The target was the UPF0102 protein EDC28_101475 from Gammaproteobacteria.

Target sequence: MLFRLFPSKTAKGRHFEQDAERWLIKQGLSAVARNVRYRGGELDLVMRDGPLWVFVEVKYRQQQGFGGAHHAISQAQQQRLWQSARRYLAQQGLNEWDCQCRFDVMIYQGNQAPLWIKGAFDA

Starting nanobody (VHH), numbered sequentially rather than by an antibody scheme: EVQLVESGGGLVQPGGSLTLSCAASGFTRSNYIMAWYRQAPGKKRELVAFIFSNGFSQYMDSVKGRFTISRDNAKNSVYLQMNSLRAEDTAVYYCAAKRMTSIGKSWGQGTLVTVSS

Co-folded model of the target and the binder:
Amino acid sequence: MLFRLFPSKTAKGRHFEQDAERWLIKQGLSAVARNVRYRGGELDLVMRDGPLWVFVEVKYRQQQGFGGAHHAISQAQQQRLWQSARRYLAQQGLNEWDCQCRFDVMIYQGNQAPLWIKGAFDA
Amino acid sequence: EVQLVESGGGLVQPGGSLTLSCAASGFTRSNYIMAWYRQAPGKKRELVAFIFSNGFSQYMDSVKGRFTISRDNAKNSVYLQMNSLRAEDTAVYYCAAKRMTSIGKSWGQGTLVTVSS
């Protein structure tokens, strides 16, 4: 059953999520799930790096001048990602207290290779 | 490194109330999960409750409805309000904290709660 809908997002957004998953697999991560949706939030990619659960937000950016200030995830979005990750782990019989989790961001800008930011927030 | 200091333990009669406090320092960012554990004599240390920085919390079944965990992010403090105390709540109570990315926990020294008539 698909609880995950991609109705109003562009095919371009779905393409970047699929590409990010494949790219991360080449870096040694294992794919677990894609587009996990909950009321109030969504997880783009759920990956594993050994014992570590890695939740990856995939962003596409048009060129916006010089600099990486656009890597930040707003506090509101961080909160939504945390709630979604917690719900996902609970469905696996886990909670964040008893496991290792990390939130990453993959950024696509034009046709360049993606930028992978490990632990983009939680610090 | 993170340091945790508990306070508020003491002797209380069954049915009484006590508030435990844990002051934390050395956080580089605010995004720690904080918890209370307890260890009764001869028993394993057990999780009592935990709380996220956004206030979301969970409790072990035996304390639900009697204990309340809360936190003050500005003071880097976590609290445990314990009501309707019972003899079986007698234990050393420990504050704990961890980052989401870590399995390792930081521990306080503990504060003793004795529930006795």

All structures and binding outcomes described here were computed predictions, not measurements.

## Trial 1: I33M

Against the starting design, I33M likely won on binding, and the variant became the working design. In CDR1, isoleucine had rested against target W97, and methionine did the same. Its flexible, unbranched side chain may have fitted the indole ring better, but the contacts alone did not explain the gain.

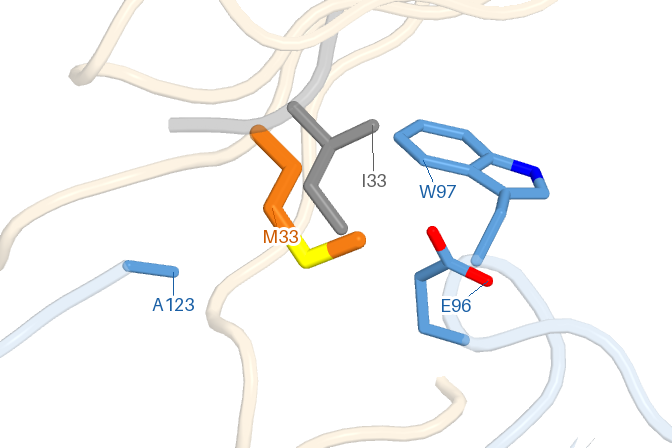
I33M beside target E96, W97 and A123, with the old side chain gray, the new one orange and target residues blue. Each close-up shows one of several predicted models, with close polar atoms joined by dashes; the discussion ignores those that don't recur across predictions.

## Trial 2: F56L, Q58F

Introducing F56L and Q58F into CDR2 lowered the binder's predicted affinity, and neither was kept. Binder F56 had lain against target R86, whereas L56 only grazed target Q79, W82 and Q83. The new F58 took over the R86 contact, but binder L47 lost target W97, and binder M100 stopped packing against target C101 and F103. Moving the aromatic ring may have unsettled the wider interface.

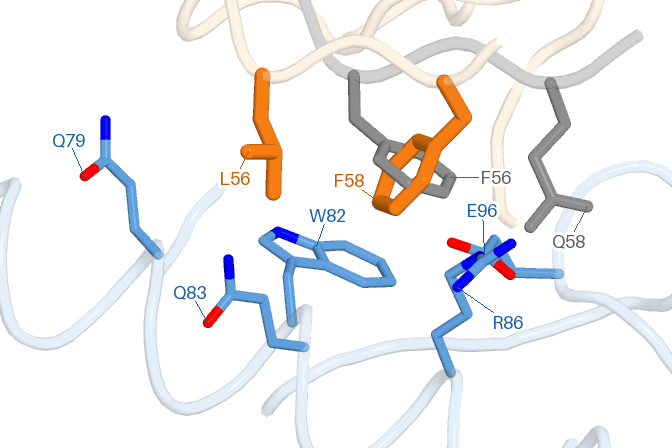
F56L and Q58F with target Q79, W82, Q83 and R86.

## Trial 3: M33I, F52Y, M100A

Once M33I, F52Y and M100A were introduced, the nanobody became a far weaker binder in the prediction, with no reliable placement on the target. The set was discarded. M33I reversed the first mutation, and F52Y added a hydroxyl to a ring that had touched target W82 and E96. M100A shortened a CDR3 side chain that had reached target W82, C101, F103 and A123. Losing that nonpolar packing was a plausible cause, though it was not isolated.

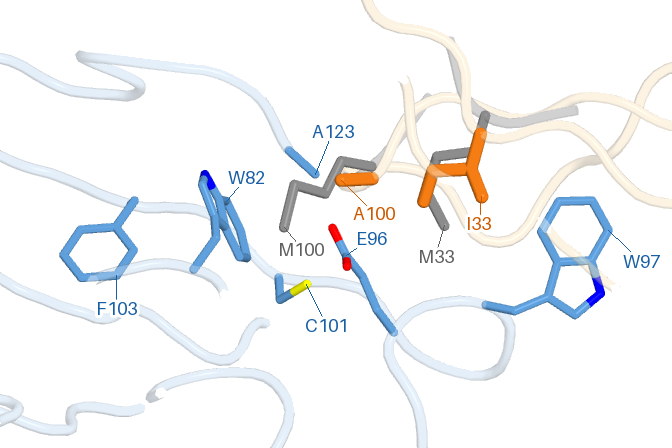
M100A and M33I with target W82, W97, C101 and F103.

## Trial 4: F52M, N54K, S57K

Within CDR2, F52M, N54K and S57K together increased predicted affinity, and all entered the working design. Binder N54 had only brushed the target, but the longer K54 hydrogen-bonded to target Q75 and Q78 and paired backbone to backbone with A123. Binder M52 kept target E96 and exchanged W82 for A123, while position 57 still made no lasting contact. Elsewhere, binder M33 gained target E96 and binder M100 lost target F103. The new hydrogen bonds may have helped, but the credit belonged to the set.

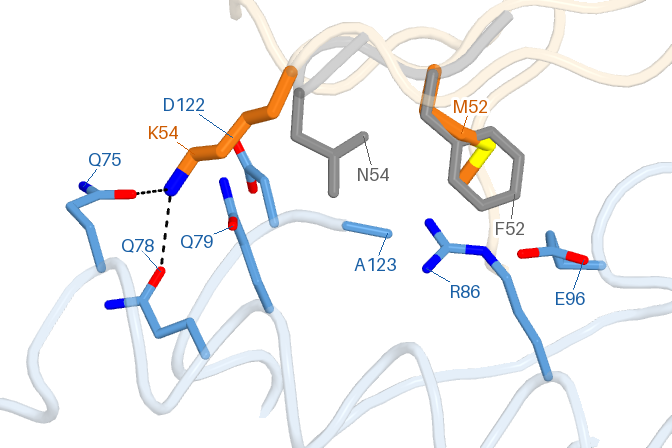
N54K and F52M with target Q75, Q78, E96 and A123.

## Trial 5: M52F, F56L, M100F

Against the working design, M52F, F56L and M100F likely lost heavily on binding and were dropped. The mutations put rigid rings in place of binder M52, beside target E96 and A123, and binder M100, beside target W82, C101 and A123. They also removed the ring lying against target R86. No dependable complex emerged, so crowding remained only a possible explanation.

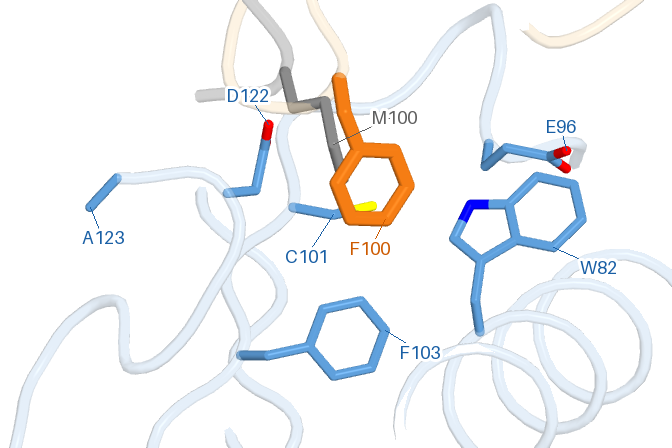
M100F with target W82, C101, F103 and A123.

## Trial 6: F56V, A97W

Introducing F56V and A97W lowered the expected affinity, so the working design stood. Binder V56 still met target R86, though valine offers arginine less surface than a flat ring does. In CDR3, the new tryptophan hardly touched target W97, like the alanine before it. Either the smaller side chain or the added bulk could have been costly.

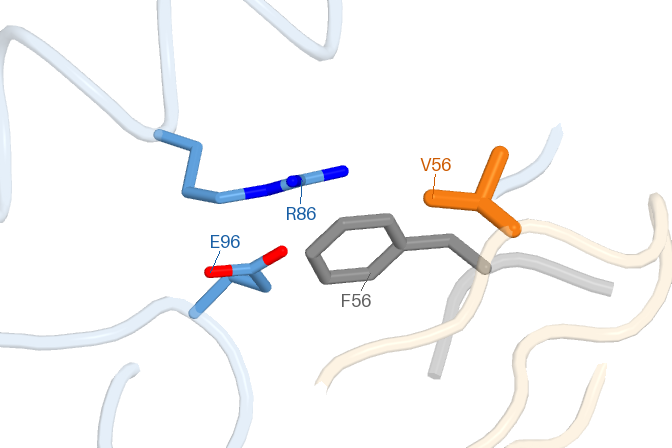
F56V with target R86 and E96.

## Trial 7: K54R

With K54R in place, the binder was predicted to be neither tighter nor weaker, and lysine stayed. Arginine reproduced the hydrogen bonds to target Q75 and Q78 and the backbone pairing with A123, and added packing against target D122. The two long, positive side chains appeared interchangeable here.

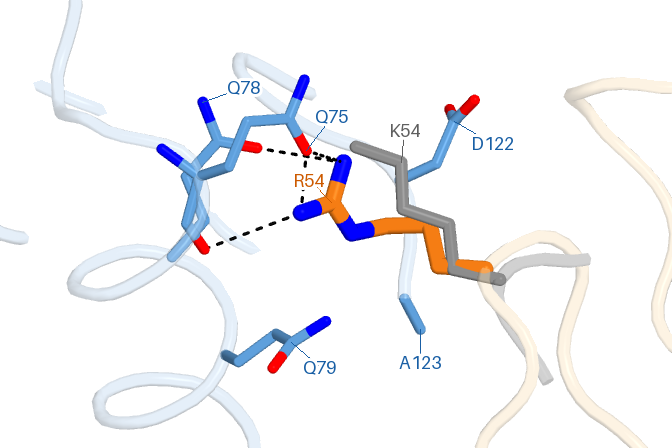
K54R with target Q75, Q78, D122 and A123.

## Trial 8: A97E

Within CDR3, A97E decreased the modelled affinity and was not retained. Neither side chain made more than glancing contact with target W97. Farther away, binder M52 and K54 stopped packing against target A123, and M52 picked up target W82. A charge at the base of CDR3 may have disturbed the nanobody's own packing and affected the interface indirectly.

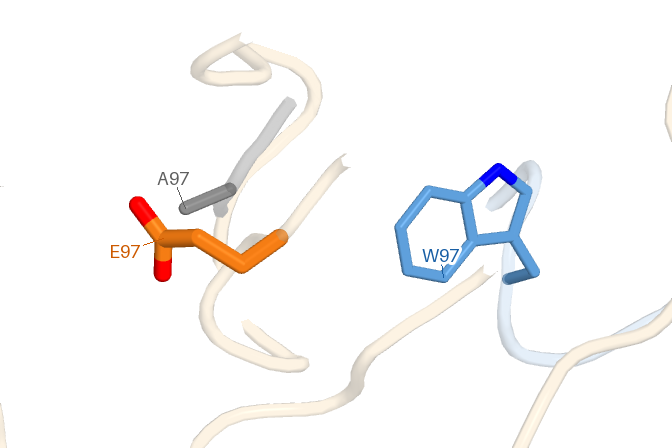
Binder A97E with target W97.

## Trial 9: K54N, I103V

Compared with the working design, K54N with I103V likely lost on binding, and the pair was set aside. Binder N54 gave up the hydrogen bonds to target Q75, Q78 and A123, while binder M52 shifted from target A123 to W82. In CDR3, V103 met target Q100 as isoleucine had. This pointed toward position 54 as the cause without proving it.

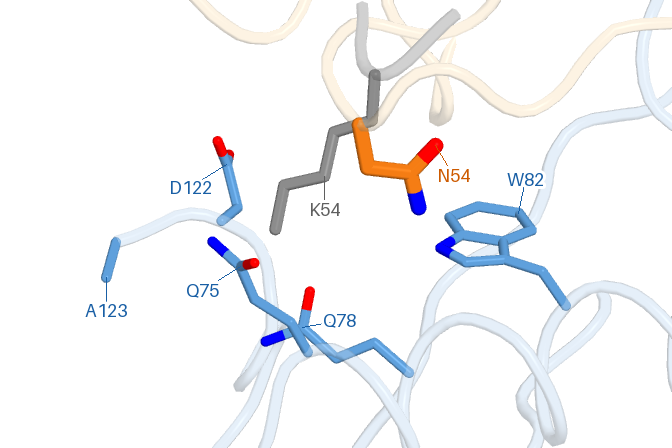
K54N with target Q75, Q78, W82 and A123.

## Trial 10: N31D, F56L

Introducing N31D and F56L greatly raised predicted affinity, and both joined the working design. Binder L56 kept the contact with target R86 and added packing and a backbone-to-backbone hydrogen bond with target A123. In CDR1, D31 gave up asparagine's hydrogen bond to target D122 and scarcely touched it, as might be expected of two acids.

Binder M52 also gained target W82, binder K57 made a backbone hydrogen bond to target R86, and binder I103 reached target C99, although binder K54 lost its bond to target Q78. CDR2 seemed to have settled differently. F56L had been part of losing sets in trials 2 and 5, so any benefit from it probably depended on the surrounding sequence.

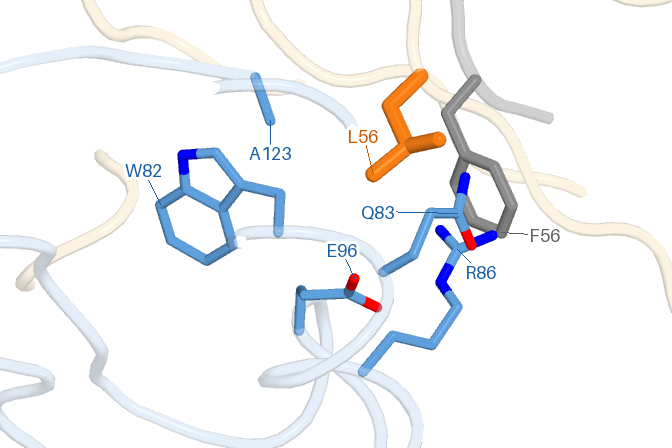
F56L with target W82, Q83, R86 and A123.

## Trial 11: F50M, T101D

Once F50M and T101D were introduced, the nanobody became a weaker binder in the model, and neither was kept. Binder F50 had spanned target N95, E96 and W97, but M50 reached only E96. Binder D101 retained the backbone hydrogen bond to target Q100 but lost threonine's packing against target L52 and R102, and formed no salt bridge with that arginine. Binder D31 also approached the like-charged target D122. These costs apparently outweighed new CDR2 contacts with target Q83 and A123.

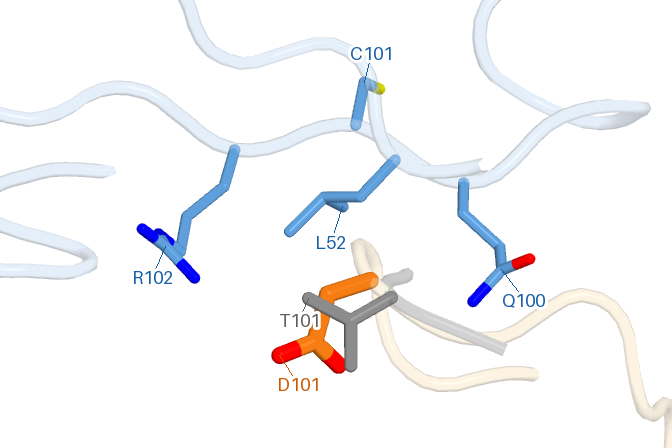
T101D with target L52, Q100, C101 and R102.

## Trial 12: S30G

Within CDR1, S30G decreased the computed affinity and was dropped. Serine had only skimmed target D122, and glycine made no persistent contact. Binder L56 also stopped packing against target A123. So little direct contact was lost that added loop flexibility may have been the cause.

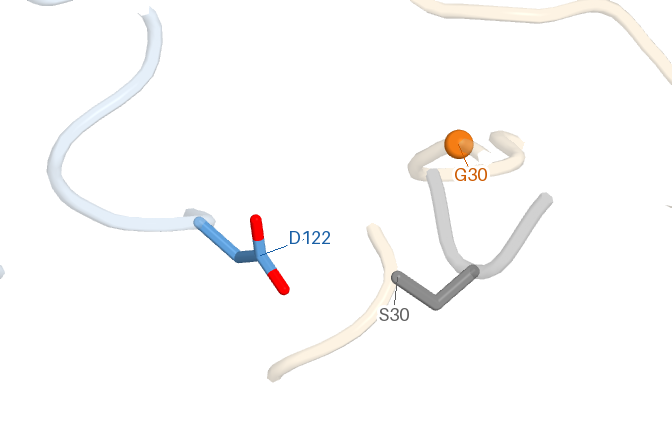
S30G with target D122.

## Trial 13: S53A, A96V, K98I

Against the working design, S53A, A96V and K98I likely lost by a wide margin. The variant could not be placed with confidence and was discarded. Binder S53 had hydrogen-bonded to target D122, binder A96 and K98 had lain against target W97, and K98 had bonded to the backbone of target C99. The mutations removed those polar groups and put branched side chains beside the tryptophan, possibly crowding it.

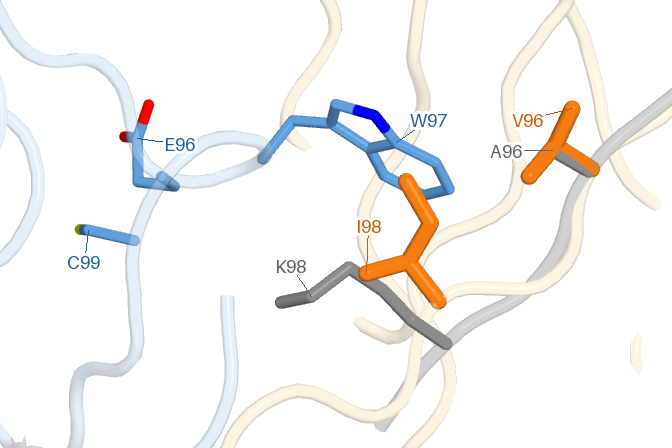
K98I and A96V, laid onto the earlier design's pose, with target E96, W97 and C99.

## Trial 14: F50L

Introducing F50L sharply lowered predicted affinity, so phenylalanine stayed. Leucine kept target W97 but no longer reached N95 or E96. Binder L47 also lost target W97, and target A123 lost its packing with binder M52 and its backbone bond with binder L56. This lone mutation suggested that the broad ring supported both the W97 site and the seating of CDR2.

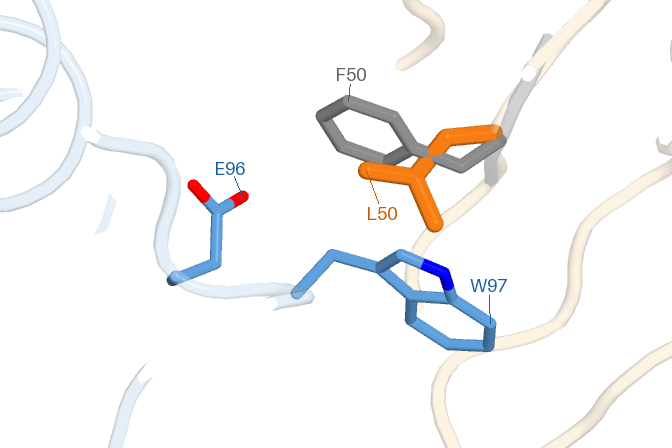
F50L with target E96 and W97, the old binder laid onto the new pose.

## Trial 15: M100F

With M100F introduced, the binder was predicted to be far weaker, and methionine was retained. Binder F100 kept target W82 and C101, including the backbone bond, and added target F103 and A123. However, binder F50 lost target N95, binder M52 lost target A123, and binder L56 lost its backbone bond to A123. The rigid ring may have gained local contact at the expense of CDR2.

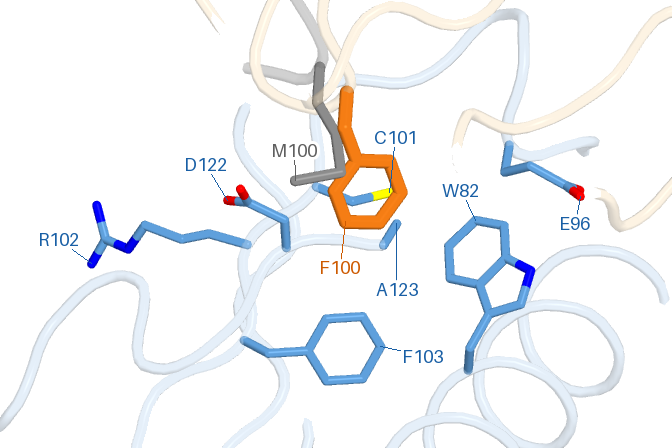
M100F with target W82, C101, F103 and A123.

## Trial 16: A35L, I103G

Within the binder, A35L and I103G greatly decreased the expected affinity and were not carried forward. Binder A35 had sat against target W97, where leucine may have been too large. Glycine removed the CDR3 side chain that had covered target C99 and Q100. The prediction gave no trustworthy complex, and the two effects could not be separated.

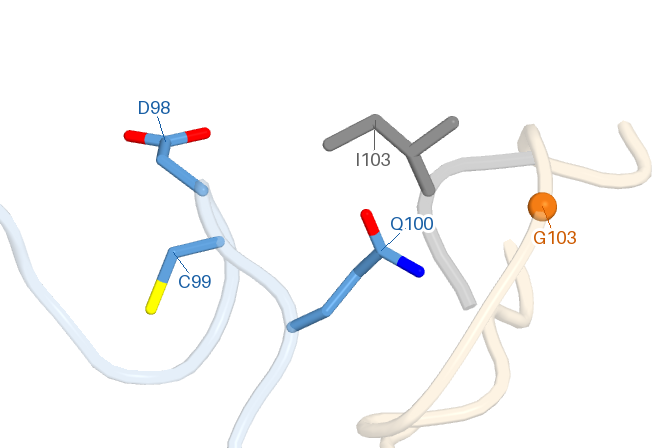
I103G, laid onto the earlier design's pose, with target D98, C99 and Q100.

## Trial 17: M52F, K54N, T101V

Set against the working design, M52F, K54N and T101V likely lost badly on binding and were rejected. Binder F52 kept methionine's partners, while binder V101 lost target L52. Binder N54 took up the backbone bond to target A123, and binder L56 lost both that bond and its packing against target R86 and A123. A new salt bridge from binder K105 to target D98 apparently did not make up for the rearrangement.

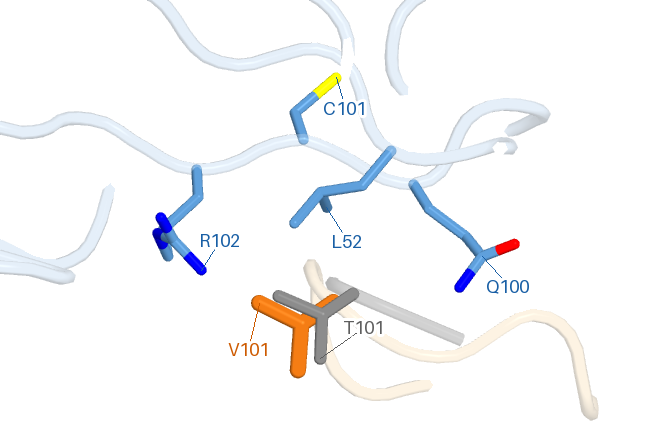
T101V with target L52, Q100, C101 and R102.

## Trial 18: M33R, G55V, M100Q

Introducing M33R, G55V and M100Q steeply lowered the modelled affinity, and none was kept. The binder shifted on the target. Its R33 stayed on target W97 and bonded to the backbone of target C101, and its V55 gained packing against target Q75, Q78 and Q79. Glutamine at binder position 100 kept the backbone bond but traded packing against target W82 and C101 for R102. Lost nonpolar contact and a displaced CDR2 may both have contributed.

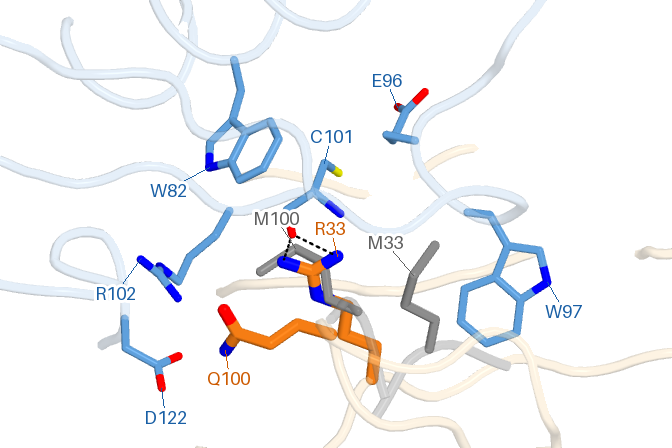
M100Q and M33R with target W82, W97, C101 and R102.

## Trial 19: G55L, A96F, T101D

Once G55L, A96F and T101D were introduced, predicted binding became far weaker, with no credible bound arrangement, and the working design stood. Leucine replaced a flexible CDR2 glycine near target A123, and phenylalanine replaced a small alanine against target W97. Aspartate displaced the threonine that had touched target L52 and R102. Crowding at W97 was one plausible cause among these.

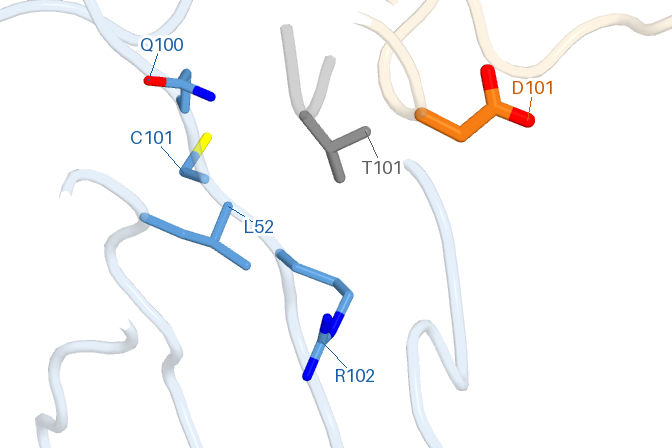
T101D, laid onto the earlier design's pose, with target L52, Q100 and R102.

## Final design and target preferences

The best design came from trial 10 and carried N31D, I33M, F52M, N54K, F56L and S57K. It was predicted to bind far better than the start, with a confidently modelled interface.

Final sequence: EVQLVESGGGLVQPGGSLTLSCAASGFTRSDYMMAWYRQAPGKKRELVAFIMSKGLKQYMDSVKGRFTISRDNAKNSVYLQMNSLRAEDTAVYYCAAKRMTSIGKSWGQGTLVTVSS

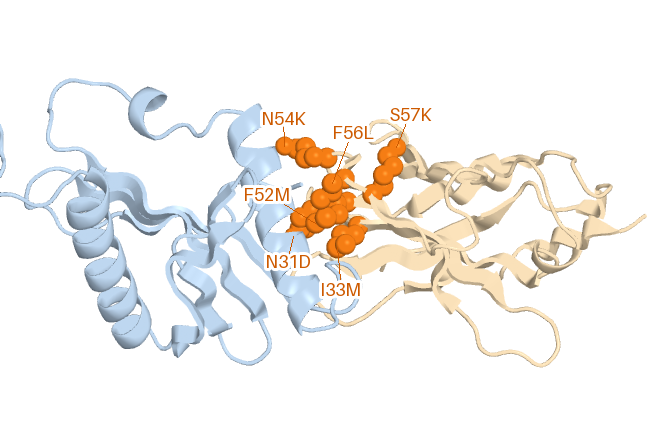
The whole final complex, with the target pale blue, the binder pale orange and side chains that differ from the start as orange spheres.

The predictions favored a binder that enclosed target W97 with M33, A35, Y37, L47, F50, A96, K98 and K105, with Y37 supplying a hydrogen bond. They preferred flexible methionine at binder position 33 and an aromatic ring at 50. Small residues seemed best at 35 and 96, although larger ones were tried only in combinations.

In CDR3, they favored M100 against target W82 and C101, T101 against target L52 and R102, and I103 against target C99 and Q100, supported by backbone hydrogen bonds to the target strand. In CDR2, the favored combination had methionine at 52, serine at 53 bonding to target D122, a long positive residue at 54, and leucine at 56 bridging target R86 and A123. That leucine was part of a gain only alongside N31D.

The predictions argued against phenylalanine at binder position 100, leucine at 50, glutamate at 97 and glycine at 30, and less directly against replacing G55 or T101. Extra local contacts tended not to pay when the binder lost its existing hold around target N95 to W97 or on A123.